Client: The target is a YutD family protein from the Terrabacteria group.

Target sequence: MIIVNGKVFELVKEYREAFNEQVFREKYTEALDKYDVIVGDISSNILRLKGFTTKDPTSPNYVKNIPDYINESCNYNCPYFILKRVKNNE

Starting binder: SLIEKMKRNFLEDRRDDLILRVQDLKMMIQMAEADPENAEEHLRNIMQTLRQYLRREERAIAYFQAKLAEAEAAENQ

Predicted complex (target, then binder):
């Protein structure tokens, strides 16, 4: 379990050992606060974060768009991870 | 209305994503400035990143326009 800014996340997917908790905490900002899913990828030696939602199918940030995000914005071998918020939604 | 909420959420999502992308670019620029001996490699990485972000925004706009059109058509039926 990962706790940031009063929110609890669970690591639900990790590809090629992408997740480093300290680096994630350093990159986390309030711009991610409203999202219940966070995808991170390692590209060009930096961690990039993007928020996704389970609650609005009309949003380009809807979780069903995660595969397209990874395929179009990250190379096929890009390390990535997916976190899902668990405490504030239960 | 639903359409007005969709438009507001879209704009807020774009704002929050831009905040994150600005942070990515600041870090890439900082890395390039700290390592001038490899400046060409850093420039190539930045250019690739900008092309990716352009494609991301183009796709987000197209996705939203399609969803908006569906909602508008449903409202008129």
């Amino acid at each position: 379990m990962i706790i940031v800014n009063g929110k609890v996340f669970e690591l639900v997917k990790e590809y090629r050992e992408a997740f480093n908790e300290q680096v994630f905490r350093e990159k986390y900002t309030e711009a991610l606060d409203k999202y219940d899913v966070i995808v991170g990828d390692i590209s060009s030696n930096i961690l990039r974060l993007k928020g996704f939602t389970t609650k609005d199918p009309t949003s380009p940030n809807y979780v069903k768009n995660i595969p397209d995000y990874i395929n179009e914005s990250c190379n096929y071998n890009c390390p990535y991870f997916i976190l899902k918020r668990v405490k504030n939604n239960e | 209305s639903l359409i007005e909420k969709m438009k507001r959420n879209f704009l807020e999502d774009r704002r929050d994503d831009l905040i994150l992308r600005v942070q990515d670019l600041k870090m890439m620029i900082q890395m390039a400035e700290a390592d001038p001996e490899n400046a060409e490699e850093h420039l190539r990485n930045i250019m690739q990143t900008l092309r990716q972000y352009l494609r991301r925004e183009e796709r987000a706009i197209a996705y939203f326009q399609a969803k908006l059109a569906e909602a508008e058509a449903a409202e008129n039926q």

Consultant: All structures and binding outcomes here are model predictions, and experiments might show something different.

Client: Does the first trial, M27E, reduce binding?

Consultant: Yes, it is predicted to reduce it sharply. M27, on the binder's first helix, rests against target I46, and with glutamate no reliable complex emerges. A charged group is probably a poor partner for that hydrophobic side chain.

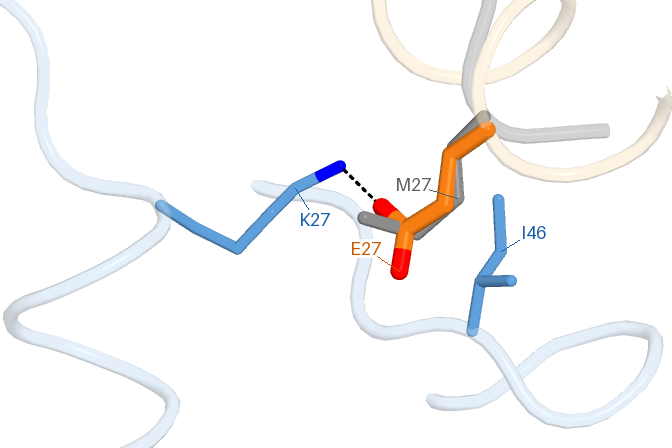
M27E near target K27 and I46, with the old side chain gray, the new one orange and target residues blue. Only one of the repeated predictions is pictured each time, with dashes for its possible hydrogen bonds; the description keeps to bonds found in a majority of the models.

Client: What is the expected outcome of N9E+D17H+R56K+A60V?

Consultant: Binding is likely much impaired, and the binder finds no settled position. On the first helix, N9 only grazes target D56, while D17 forms a salt bridge with target K50 that histidine is unlikely to keep. On the second, R56 meets target Y69 and S73, and A60 sits against target P60. No single mutation can be blamed.

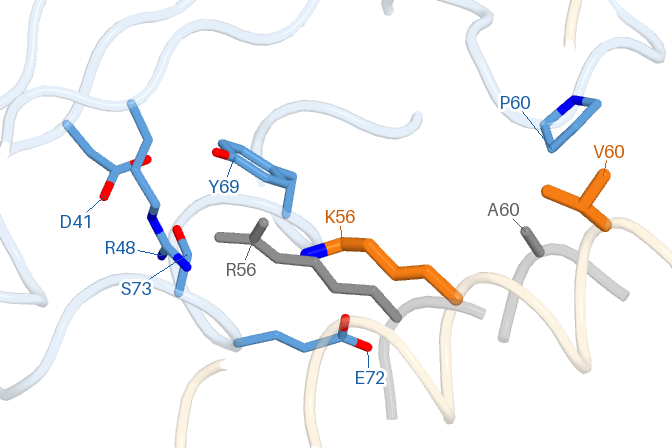
R56K and A60V with target R48, P60, Y69, E72 and S73.

Client: How does R14Y stack up against the running best?

Consultant: Far behind in predicted binding. Binder R14, on the first helix, lies near the similarly charged target K50, so replacing it looks attractive. But tyrosine finds no lasting partner, and despite gains further along the helix, binder D13 and R21 lose hydrogen bonds to target S59 and L49. Arginine may help hold this region in place.

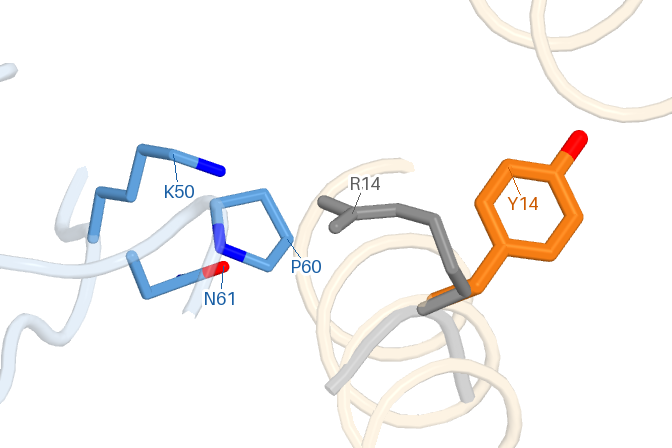
R14Y beside target K50, P60 and N61.

Client: Is E12D+L20I a favourable change?

Consultant: No, the prediction is unfavourable. Both are on the first helix. Position 12 only brushes target K34 with either acid. L20 lies against target A31 and L32, whereas isoleucine keeps only L32, and binder R21 loses its hydrogen bond to the target backbone. Isoleucine's earlier branching may fit less well, though the mutations are not separated.

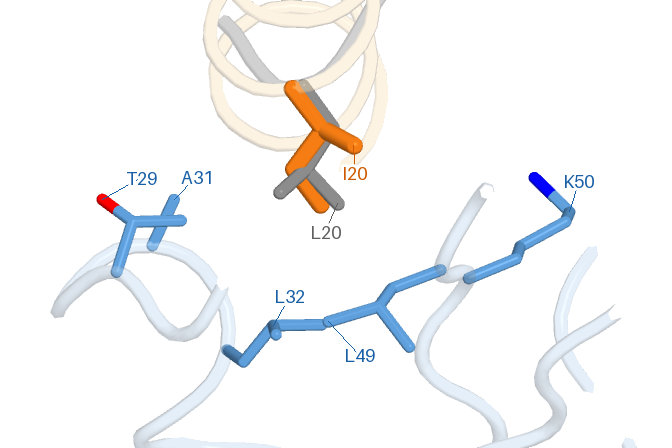
L20I among target T29, A31, L32, L49 and K50.

Client: Does R14W+Q52M reduce binding?

Consultant: Yes, heavily, according to the prediction, which yields no dependable arrangement. Binder position 14 again trades arginine for a ring near target K50. Q52, on the second helix, hydrogen-bonds to target R48, a job methionine does poorly. Either could be responsible.

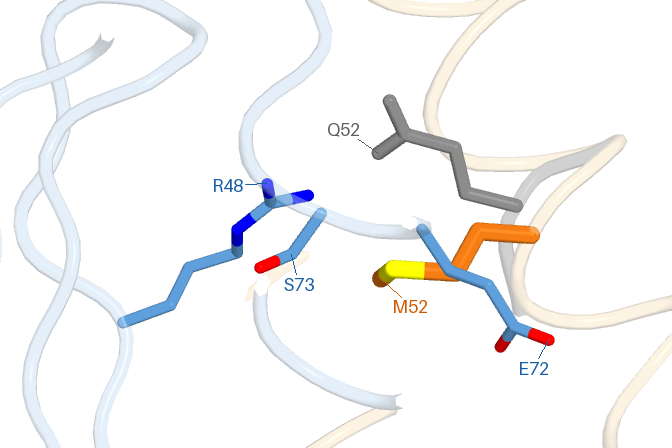
Q52M near target R48, E72 and S73.

Client: What should I expect from F10L+F64M?

Consultant: Probably much weaker modelled binding. On the first helix, leucine still meets target P60 as F10 does. On the second, the faint contact of F64 with target T58 and P60 fades, and binder M6 also leaves T58. The rings may support this end of the binder, but such modest contact changes do not explain so large a drop.

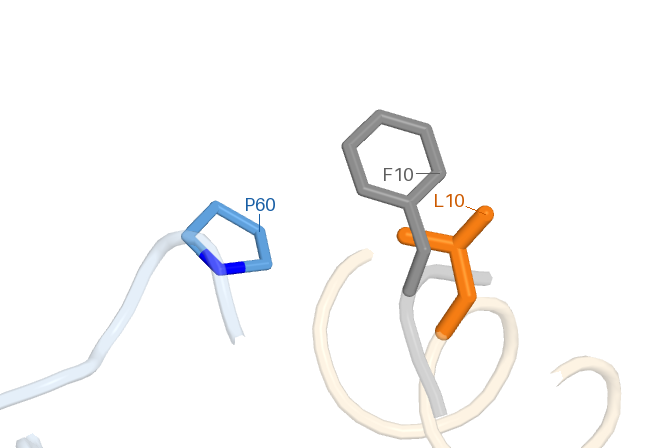
F10L against target P60.

Client: How does Q48R+T49E compare with the running best?

Consultant: It comes out ahead in predicted binding and becomes the running best. Both sit on the second helix, where Q48 has no stable partner and T49 hardly reaches target R48. The new E49 lies along that arginine and forms a salt bridge with it, while the binder's new R48 just skims target S43, S44 and N75. The charge pairing is the plausible source, though it is not tested alone.

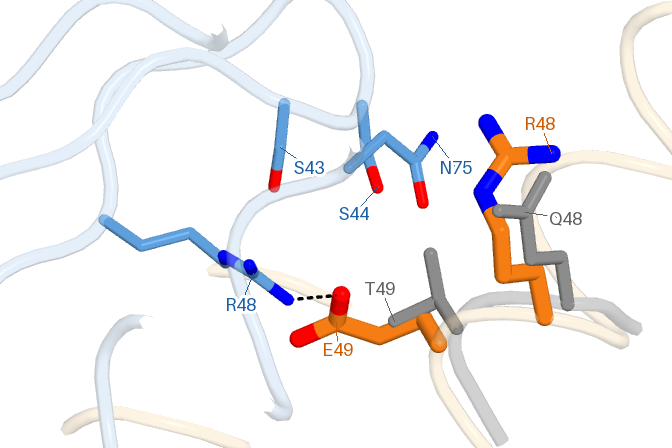
T49E and Q48R with target S43, S44, R48 and N75.

Client: Is R14L favourable for binding?

Consultant: No, it is predicted to be strongly unfavourable, with no convincing complex. In the running best, binder R14 hydrogen-bonds to target N61, which leucine cannot do. Together with the tyrosine and tryptophan variants, this suggests that a long, flexible polar side chain is worth the nearby charge of target K50.

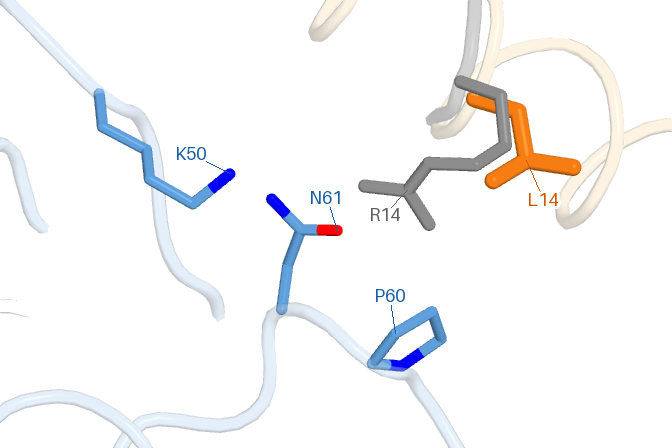
R14L beside target K50, P60 and N61.

Client: Does I19L+L20D+R59H+F64W reduce binding?

Consultant: Yes, the computed loss is large, and the binder's placement becomes uncertain. Binder I19 and L20 cover target A31, with L20 also on L32, so aspartate brings charge to a nonpolar patch. Histidine probably sacrifices the salt bridge from binder R59 to target E72, and tryptophan adds bulk at the interface's edge. Their separate effects are unknown.

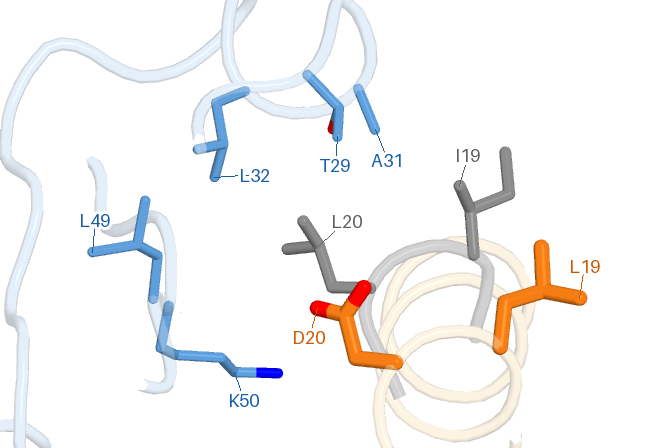
L20D and I19L near target T29, A31, L32, L49 and K50.

Client: What is the expected result of D16N?

Consultant: Binding is likely improved, so this becomes the running best. D16, on the first helix, touches target A31 and forms a salt bridge with target K34. Asparagine keeps A31 and both leans on and hydrogen-bonds to target Y35, while binder E12 now pairs with K34. The neutral amide, able to donate as well as accept hydrogen bonds, seems to suit this spot while a neighbour supplies the charge.

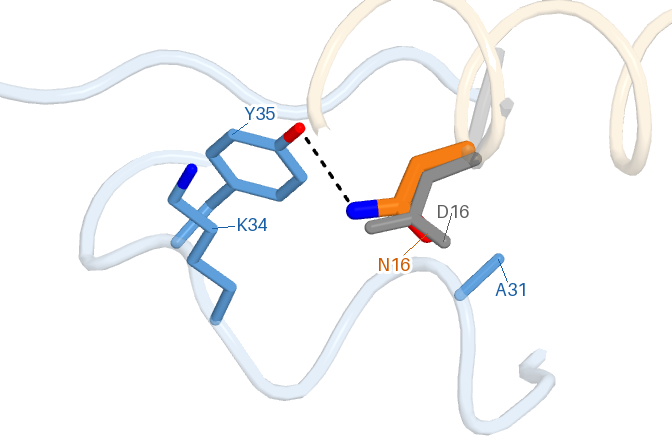
D16N with target A31, K34 and Y35.

Client: Where does E12A+R59L stand against the running best?

Consultant: Far behind it in the predictions, with no trustworthy binding position. Binder E12 pairs with target K34, and binder R59 with target E72. Nonpolar replacements can keep neither salt bridge, which probably explains the drop, although their shares are unclear.

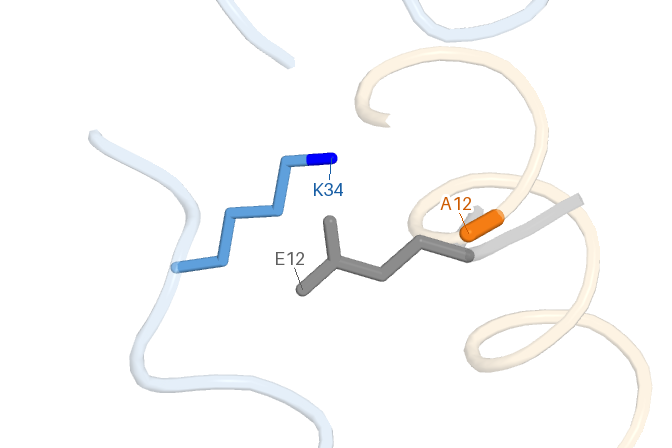
E12A near target K34, with the variant laid onto the earlier design's pose.

Client: Is R56E a favourable change?

Consultant: No, it is computed to be very unfavourable, and no clear complex forms. Binder R56 rests on target Y69 near target R48, so an acid might seem to turn repulsion into attraction. But the same target surface carries D68 and E72. Glutamate may be repelled by those and cover the tyrosine less well.

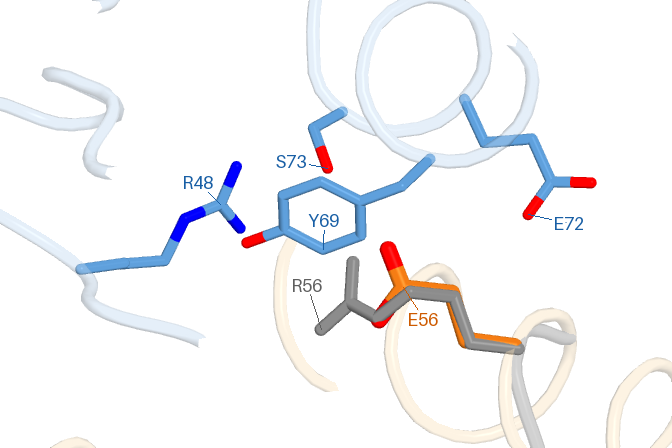
R56E with target R48, Y69, E72 and S73, the variant laid onto the earlier design's pose.

Client: Does R21V reduce binding?

Consultant: Yes, the predicted reduction is large. R21 reaches from the first helix to hydrogen-bond with the backbone of target L49, in a strand. Valine is short, cannot make that bond and holds no consistent contact. New hydrogen bonds elsewhere apparently fail to compensate.

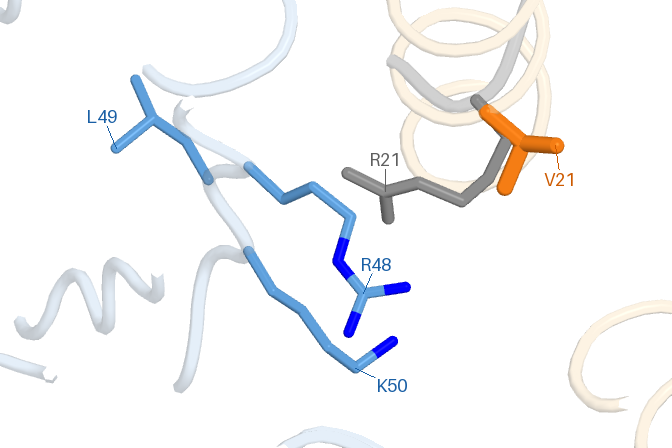
R21V near target R48, L49 and K50.

Client: What outcome is expected for Y63R?

Consultant: Binding is likely greatly impaired. Y63, on the second helix, lies across the target loop at T58, S59 and P60 and hydrogen-bonds to the backbone of P57. Arginine keeps none of this, and the binder docks differently. The flat ring and its hydroxyl probably anchor this end.

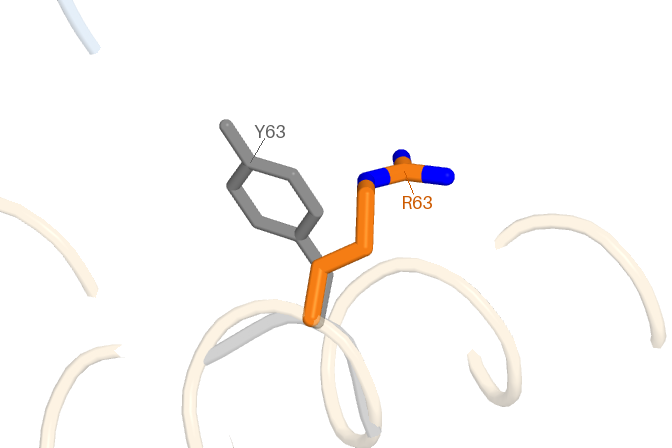
Y63R, with the old binder laid onto the new pose and no target residue close enough to draw.

Client: How does E33L+E49Q+R59K+K67A stack up?

Consultant: Ahead in modelled binding, and all its mutations carry into the running best. Binder position 33 stays clear of the target. On the second helix, Q49 gives up the salt bridge but still lies on target R48 and adds a hydrogen bond to the backbone of target S43. K59 pairs with target D68 as well as E72, and A67 keeps the contact with target T58. Binder R55 and R56 also gain salt bridges to that acidic patch. Better charge matching may help, but the credit belongs to the set.

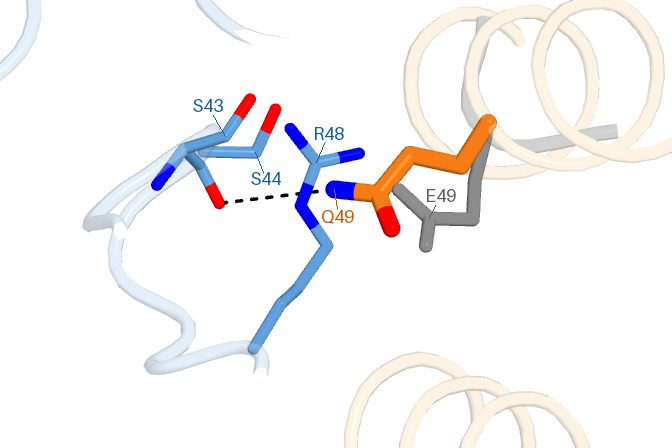
E49Q with target S43, S44 and R48.

Client: Is L20E+Q52D favourable?

Consultant: No, the prediction is strongly unfavourable and gives no secure placement. Glutamate puts charge where binder L20 covers target A31 and L32. Aspartate could attract target R48, but may be too short to replace the hydrogen bond from binder Q52. Either or both could be at fault.

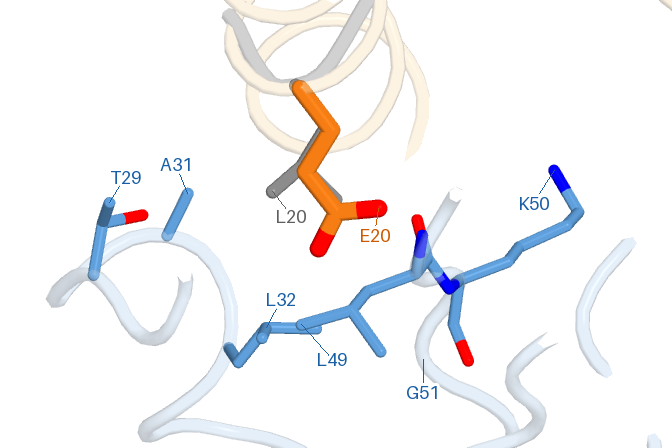
L20E near target A31, L32, L49 and K50, with the variant laid onto the earlier design's pose.

Client: Does N16L+D24L reduce binding?

Consultant: Yes, expected binding falls steeply, without a credible complex. Binder N16 now hydrogen-bonds to target Y35 and the backbone of A31, while D24, on the same helix, pairs with target K27 and touches I46. Leucines could still pack there but cannot keep the polar links, which probably accounts for the pair's result.

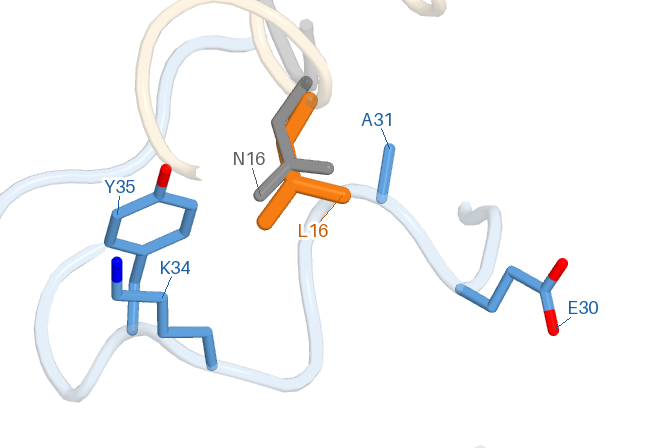
N16L near target E30, A31, K34 and Y35, with the variant laid onto the earlier design's pose.

Client: Which design is best overall?

Consultant: The one carrying D16N+E33L+Q48R+T49Q+R59K+K67A. Its predicted binding is far better than the starting binder's, and its interface is modelled with confidence.

Its sequence: SLIEKMKRNFLEDRRNDLILRVQDLKMMIQMALADPENAEEHLRNIMRQLRQYLRREEKAIAYFQAALAEAEAAENQ

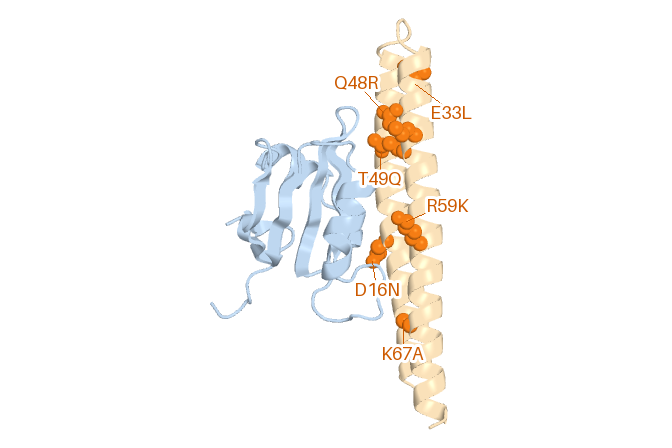
The whole final complex, with the target pale blue, the binder pale orange and side chains that differ from the start as orange spheres.

Client: What does this target want from a binder?

Consultant: On the binder's first helix, the predictions favor hydrophobic side chains at 19 and 20 over target A31 and L32, and methionines at 27, 28 and 31 around target I46. Around these, they favor asparagine at 16 for target Y35, arginines at 14 and 21 for target N61 and the L49 backbone, and acids facing target lysines: 12 and 13 for K34, 17 for K50 and 24 for K27.

On the second helix, they favor tyrosine at 63 across the target's P57 to P60 loop, long polar side chains at 49 and 52 beside target R48, and positive charges at 55, 56 and 59 facing target D68 and E72. Evidence is firmest for binder positions 14, 16, 21, 27, 56 and 63, each changed alone.

The predictions argue against putting acids on the hydrophobic patches, swapping hydrogen-bonding or salt-bridging residues for nonpolar ones, and removing an arginine merely because another positive charge is nearby.